Reshaping a nanobody against an ArsR/SmtB family transcription factor

The target is an ArsR/SmtB family transcription factor from Clostridiaceae, possibly a single domain of the full protein.

Target sequence: MSDKKVRTLTTMEEIKAISDPYRYRILKCFSDIKNPATVKQIADTLGEVPAKVYYHVKKLEKVGILRLSHTEEINGIIAKYYELVADSFDIKSTKEVEEPIKKLMLSESQKIIAEVFDNAKAEFLNQIDKYSNVTTKGEGDVRAASIYCSDDELLEFNNYINKFIDKHQKAGEDKEIKKYNVFFNLYRTVD

The binder is a 124-residue nanobody, numbered sequentially along its chain rather than by an antibody scheme.

Starting sequence: QVQLQESGGGLVQAGGSLRLSCAASGRTSEIKLMGWFRQAPGKEREFVATVLVTLNITVYADFVKGRFTLSRDNAKNMVYLQMNSLKPEDTAVYYCGASRLALLLTPHAGNVYWGQGTQVTVSS

Backbone model:
Amino acid sequence: MSDKKVRTLTTMEEIKAISDPYRYRILKCFSDIKNPATVKQIADTLGEVPAKVYYHVKKLEKVGILRLSHTEEINGIIAKYYELVADSFDIKSTKEVEEPIKKLMLSESQKIIAEVFDNAKAEFLNQIDKYSNVTTKGEGDVRAASIYCSDDELLEFNNYINKFIDKHQKAGEDKEIKKYNVFFNLYRTVD
Amino acid sequence: QVQLQESGGGLVQAGGSLRLSCAASGRTSEIKLMGWFRQAPGKEREFVATVLVTLNITVYADFVKGRFTLSRDNAKNMVYLQMNSLKPEDTAVYYCGASRLALLLTPHAGNVYWGQGTQVTVSS
């Protein structure tokens, strides 16, 4: 394993290339594999069409974020293996590059949030399926509501929920202690 | 459930150097962004340098001009800020920030954690 390499990105072309959410997914895939990889290997990992991935890999190669590592002949076909040029990337934030970087960060945050929602949804639906063999009601609930309160009232509510969760994080040895899963989403609407 | 501890602040003469450290503890495996922010008296908190953890993409504020370097300890969820060529205008309380949502810069970001802050004072 080589020592840590850092690449500083200085042009808008380079920064826009790495800041594109789809190309960011491709780069993360190369990073996770940790060895030179073909476009087909990346596409298979992402569940994407190879031609689409190839287009973006060539864009990343053009700006020097990916490079061709080597080629291999496999059954008469030339396989091209690509790799990241560095272990990390430094960007100097100027006013011109602020918006692409904010958009990348927002996109990455939305993916994380969606995964949290998807996992909570899947787990609850799986539990409901198990409940079909039981006549008991009230073992789970779903509520969606709009509330109207002051910032202080909302803070008080948040503090209560957080304290309750913090106090009840231990699995109990008492047979009366049961595991409940809680999913909670609270946010302010803006016009 | 993430706690941040900052260290390394202090008084230094202009042109000097300081190294700030931030240790994250608790449920740190889901941290997606860490970084440094600063706040001078009477001013809003401004970003200094942040790192997107998954690809180690570090973004530096324009005023840094190569004087500061953010680095990470691979094993410990620690972030450092090496500050060189310090100027009196760098005087501020420096805060470590971390987020599970890759966002520290907006008020509606998810779980955002802040340290207590450490004072950096640069004398002329």

The site combines helices and a strand. The binder's CDR2 and adjoining framework run along target residues S88 to S93 and touch the helix bearing Y24 and K28, while CDR1 and CDR3 meet the target helix around M105 to I113.

Every structure and effect described here comes from computer prediction, not from measurement. Each mutant is built on, and compared with, the best design so far, called the incumbent. All swaps are in the binder.

Problem: What does T54D do in CDR2?

Solution: Predicted binding is stronger. The threonine hydrogen-bonds to target Y24, whereas the aspartate lies against target K28 and forms a salt bridge with it. That charge pairing probably outweighs the nearby negative charge of target E108. Binder I57 also gains contact with target F89. This mutant becomes the incumbent.

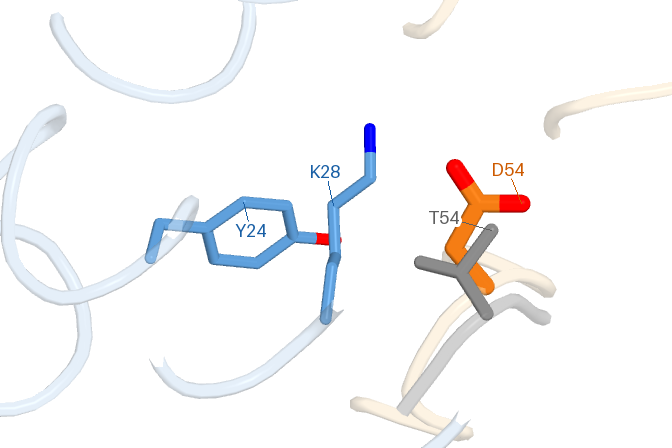
T54D is shown with target Y24 and K28, with the old side chain gray, the new one orange and target residues blue. Throughout, dashed lines are the polar contacts of just the one model drawn; some don't hold up in repeat predictions, and the text doesn't count them.

Problem: What happens with an aromatic ring at that position, D54Y?

Solution: The mutant is predicted to bind far more weakly. The model finds no reliable placement for it, so its contacts cannot be read. Tyrosine cannot form the salt bridge to target K28, and its bulk may be a further burden. D54 stays.

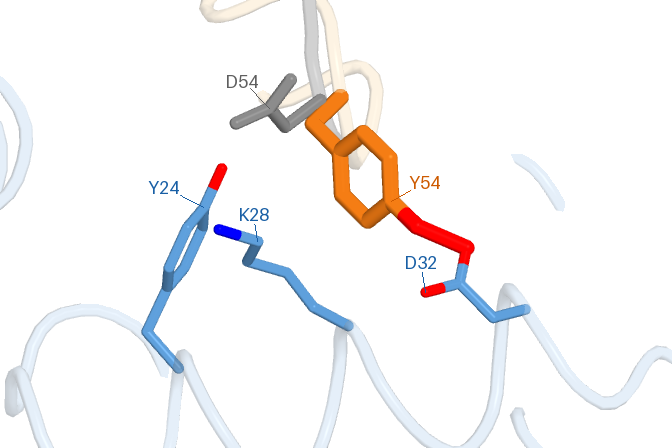
D54Y is shown with target Y24, K28 and D32.

Problem: How does L101N fare in CDR3?

Solution: It is predicted to diminish binding. Leucine rests on target I112 and I113, while asparagine only grazes target S109 and I112. Binder K32 loses target I112, and binder L52 and A102 lose target M105. A polar amide seems a poor partner for two isoleucines, and L101 is kept.

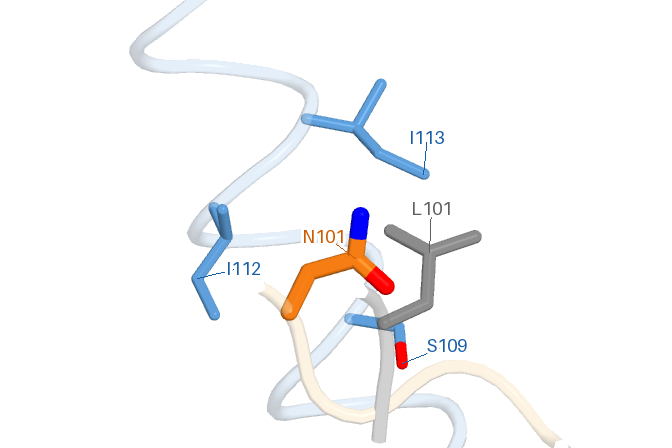
L101N is shown with target S109, I112 and I113.

Problem: What comes of pairing L33K in CDR1 with L55I in CDR2?

Solution: The pair is predicted to be harmful. L33 brushes target M105, but lysine finds no lasting partner. I55 keeps the leucine's contacts with target Y24, L27 and K28. The binder shifts, bringing its Q1 and R27 to target D166 and losing contacts with target I112 and M105. Neither swap can be blamed alone, and both are dropped.

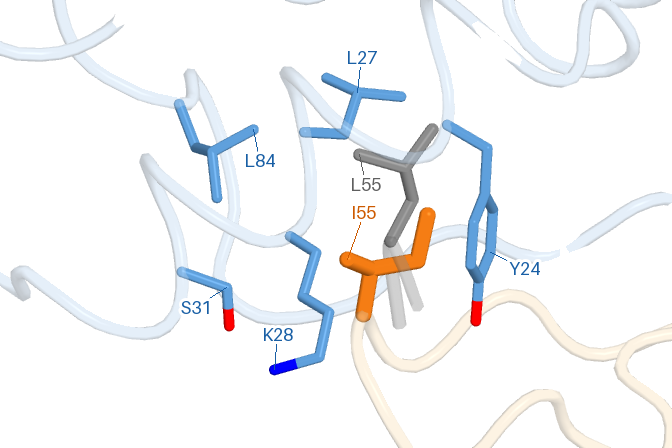
L55I is shown with target Y24, L27, K28, S31 and L84.

Problem: What if the negative charge moves along CDR2, through D54S and N56D?

Solution: Predicted binding is weaker. S54 hydrogen-bonds to target Y24 and still touches K28, but without a salt bridge. D56 gains one with target K4 and keeps the asparagine's contact with target S88 and backbone bond to F89. The new charge pair apparently does not replace the old, though the swaps are not separated here. The incumbent stands.

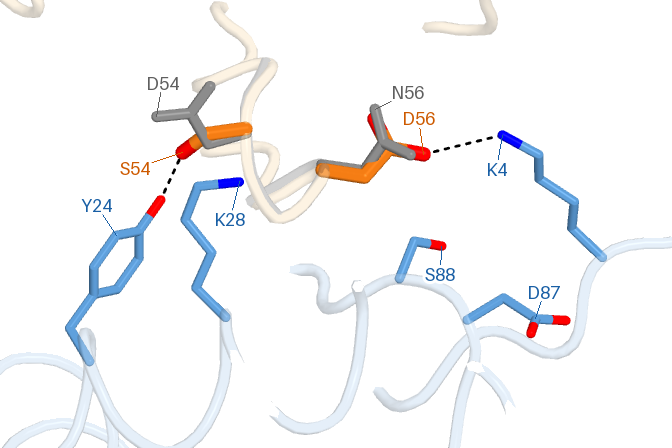
N56D and D54S are shown with target K4, Y24, K28, D87 and S88.

Problem: How do T58G in CDR2 and L101M in CDR3 act together?

Solution: They are predicted to diminish binding. G58 retains the backbone bonds to target F89 and I91, but M101 holds only target I113, letting go of I112. A more flexible strand or thinner hydrophobic contact could be responsible. Neither swap is kept.

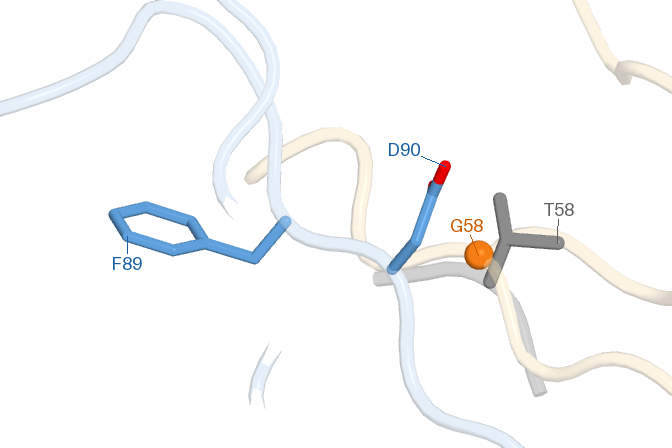
T58G is shown with target F89 and D90.

Problem: What is the effect of I57F with L101A?

Solution: Predicted binding is much weaker, and no trustworthy arrangement of the complex emerges. In the incumbent, I57 nestles among target I18, Y24, F89 and I91, and L101 covers target I112 and I113. Phenylalanine may crowd the first patch, or alanine may leave the second bare. Both swaps are discarded.

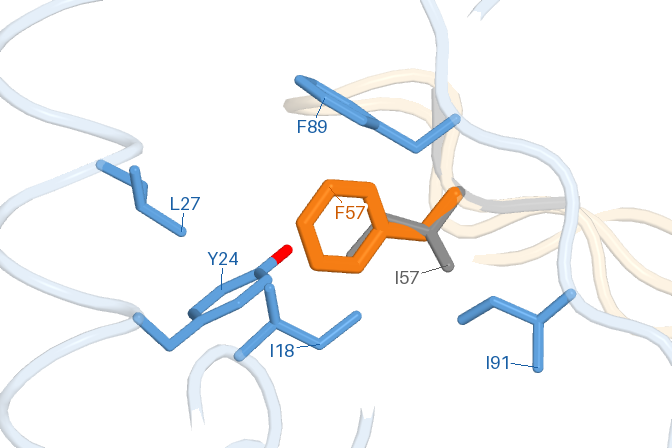
I57F is shown with target I18, Y24, L27, F89 and I91.

Problem: What does a positive charge do in CDR2, as N56R?

Solution: It is predicted to be harmful. Arginine keeps the contact with target S88 and the backbone bond to F89, but brings its charge close to target K4. Repulsion is a plausible cause, and binder I57 also slips off target F89. N56 remains.

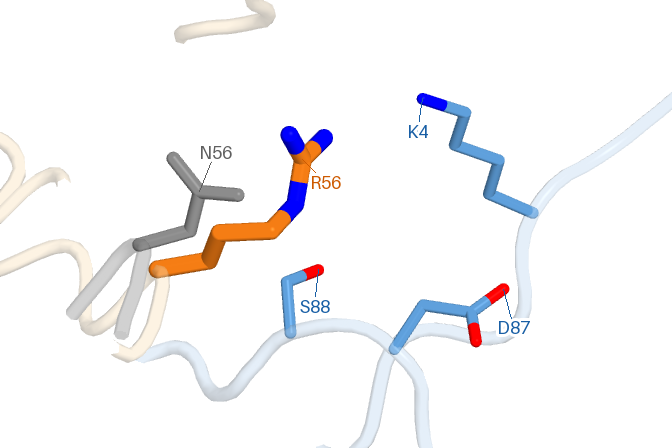
N56R is shown with target K4, D87 and S88.

Problem: How does G110A affect CDR3?

Solution: It is predicted to be harmless, with no real gain. Glycine only skims target N158 and N162, and alanine makes no consistent contact, so the position seems peripheral. The incumbent is unchanged.

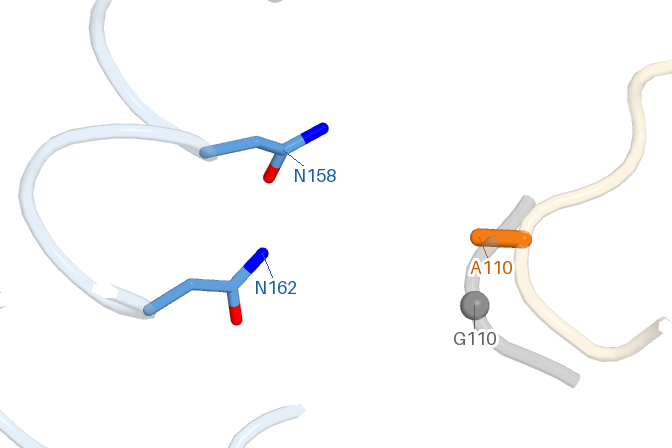
G110A is shown with target N158 and N162.

Problem: What follows from enlarging a CDR2 side chain with L52W?

Solution: The mutant is predicted to bind more weakly. Leucine touches target M105, and tryptophan adds target Y24 and L104. The contacts do not explain the loss, although the rigid ring may fit awkwardly. L52 stays.

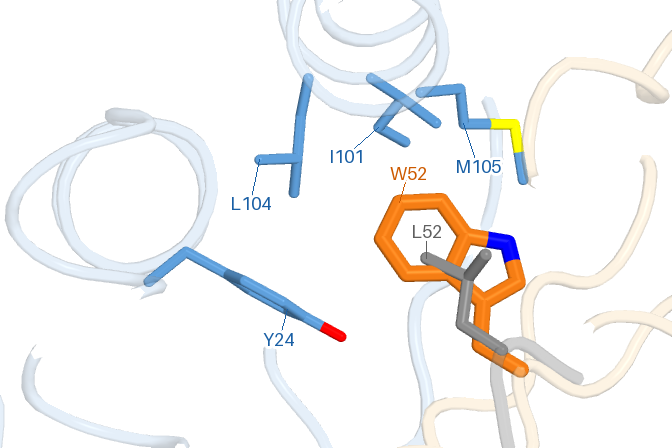
L52W is shown with target Y24, I101, L104 and M105.

Problem: What about D54A?

Solution: Predicted binding is weaker. Alanine still touches target K28 but gives up the salt bridge, which suggests that the aspartate's charge matters beyond simple contact. Binder L33 settles onto target M105 without making up the difference, and D54 is retained.

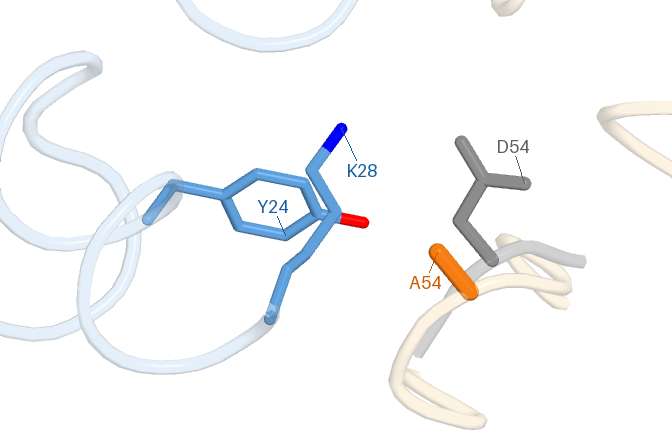
D54A is shown with target Y24 and K28.

Problem: How does L103S play out in CDR3?

Solution: Predicted binding is about the same. Serine gives up the leucine's packing against target M105, L106 and S109 but keeps the backbone hydrogen bond to S109, and binder L101 now leans on that residue. The backbone may matter more here than the side chain. The swap is not adopted.

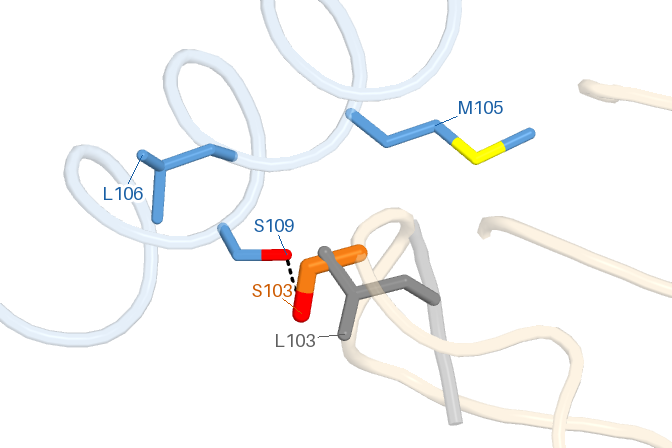
L103S is shown with target M105, L106 and S109.

Problem: What do T58S and A102F do together?

Solution: The pair is predicted to be harmless but no help. S58 preserves the backbone bonds to target F89 and I91. F102 keeps the alanine's contacts with target M105, E108 and S109 and reaches I112 as well. Both positions appear tolerant, unless opposing effects cancel. The incumbent holds.

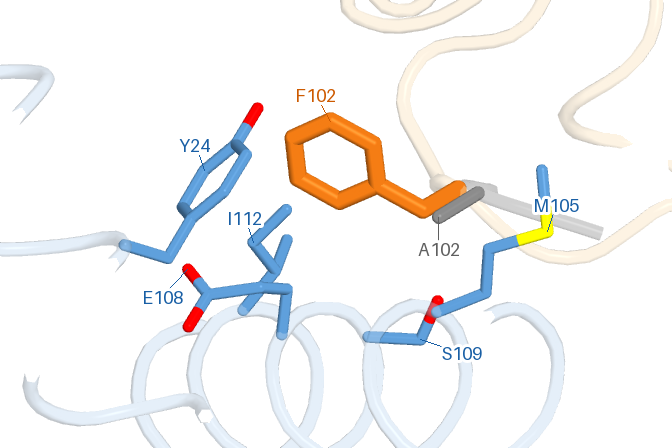
A102F is shown with target Y24, M105, E108, S109 and I112.

Problem: How does CDR2 respond to L52M with N56V?

Solution: The combination is predicted to diminish binding sharply. M52 spreads from target M105 to Y24, L104 and E108, and V56 keeps its hold on target S88 and F89. Binder L55 gains a backbone bond to target Y24 but leaves K28, and binder I57 leaves target F89. These modest changes hardly explain so large a drop, though valine may suit the loop's shape poorly. Both swaps are dropped.

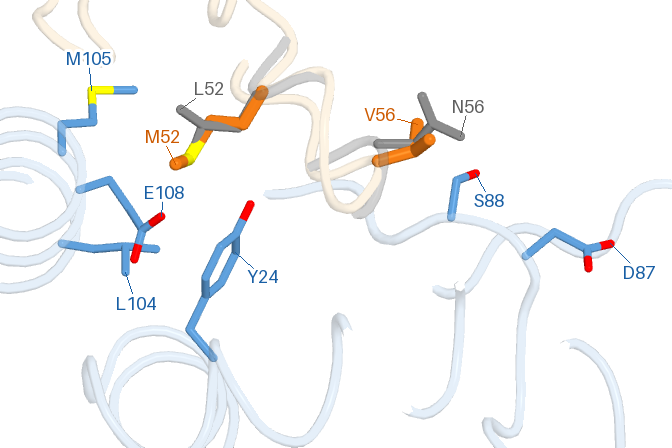
L52M and N56V are shown with target Y24, D87, S88, L104, M105 and E108.

Problem: What is the result of D54H?

Solution: The mutant is predicted to bind more weakly. Histidine lies against target K28 and hydrogen-bonds to target D32, but the salt bridge is gone. Like every other residue tried here, it lacks a negative charge, the likely common cause. D54 stays.

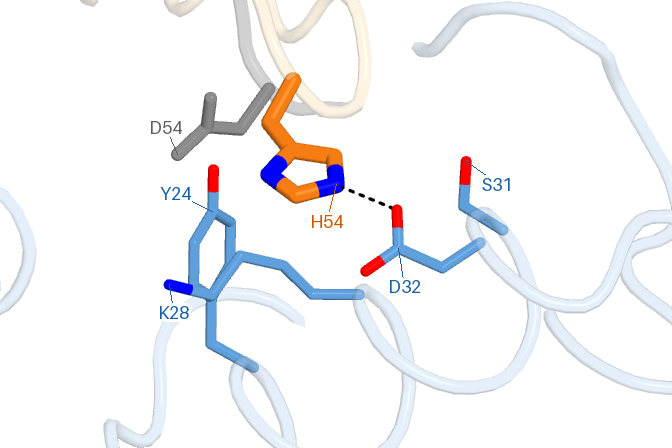
D54H is shown with target Y24, K28, S31 and D32.

Problem: What happens when R27L in CDR1 accompanies L55I?

Solution: Predicted binding is essentially unchanged. Binder R27 only brushes target Q169, and leucine there has no stable contact. I55 keeps target Y24, L27 and K28 and adds S31. Isoleucine thus looks acceptable, hinting that L33K was the trouble in the earlier pair. Neither swap is carried forward.

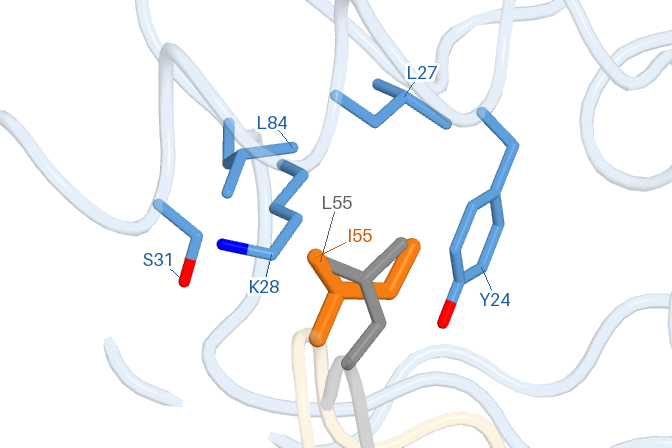
L55I is shown with target Y24, L27, K28, S31 and L84.

Problem: What do T58I and A102L do together?

Solution: They are predicted to boost binding. I58 keeps the backbone bonds to target F89 and I91, and L102 meets the same target M105, E108 and S109 as alanine did. Binder L33, L101 and H108 gain contacts with target M105, S109 and N158, respectively, while binder L52 and I57 loosen from target M105 and F89. Isoleucine may steady the strand and leucine may fill space against the helix, but the credit cannot be divided. This mutant becomes the incumbent.

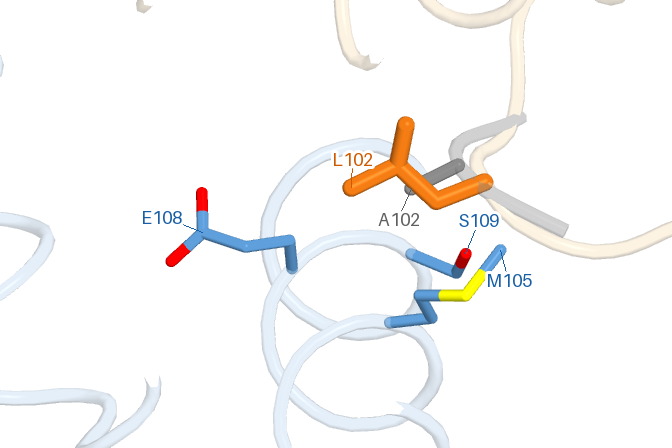
A102L is shown with target M105, E108 and S109.

Problem: What does L52M do on its own in this incumbent?

Solution: It is predicted to be harmless, without improving anything. Both side chains lightly touch target Y24, L104 and M105, and methionine also grazes I101. Binder H108 loses its bond to target N158. This points toward N56V in the earlier sharp drop, though the background differs. L52 is kept.

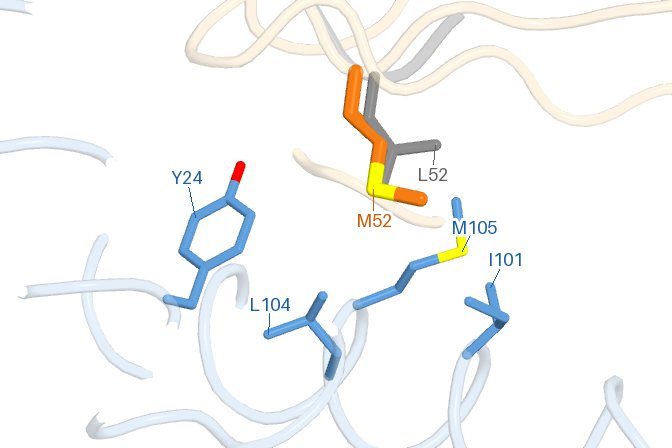
L52M is shown with target Y24, I101, L104 and M105.

The best design overall carries T54D, T58I and A102L. It is predicted to bind far more tightly than the start, with moderate confidence in the modelled interface.

Final sequence: QVQLQESGGGLVQAGGSLRLSCAASGRTSEIKLMGWFRQAPGKEREFVATVLVDLNIIVYADFVKGRFTLSRDNAKNMVYLQMNSLKPEDTAVYYCGASRLLLLLTPHAGNVYWGQGTQVTVSS

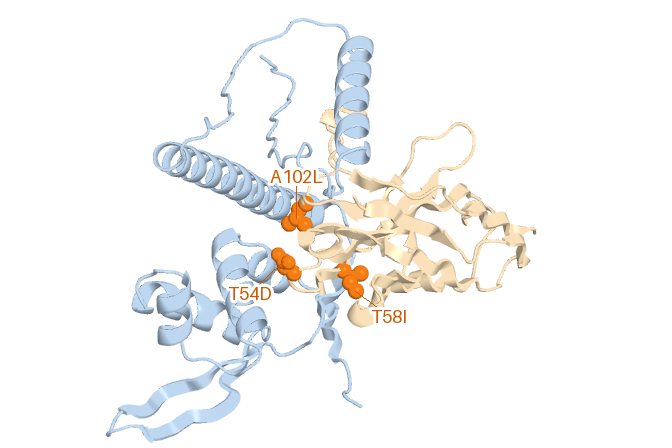
The whole final complex is shown with the target pale blue, the binder pale orange and the side chains that differ from the start as orange spheres.

The predictions favor a binder whose residues 56 to 62 pair backbone to backbone with target F89, I91 and S93. Around that strand they favor aspartate at 54 facing target K28, asparagine at 56, leucine or isoleucine at 55, and isoleucine at 57 in the hydrophobic patch of target I18, Y24 and I91. On the helix, they favor leucine at 101 over target I112 and I113, with backbone bonds from binder 102 and 103 to target S109. I58 and L102 are favored as a pair, while binder positions 27, 103 and 110 look permissive.

The predictions argue against losing the negative charge at 54, especially to tyrosine, and against tryptophan at 52, arginine at 56 and asparagine at 101. Lysine at 33, valine at 56, phenylalanine at 57, glycine at 58, and alanine or methionine at 101 are suspect too, though each appears only alongside another swap.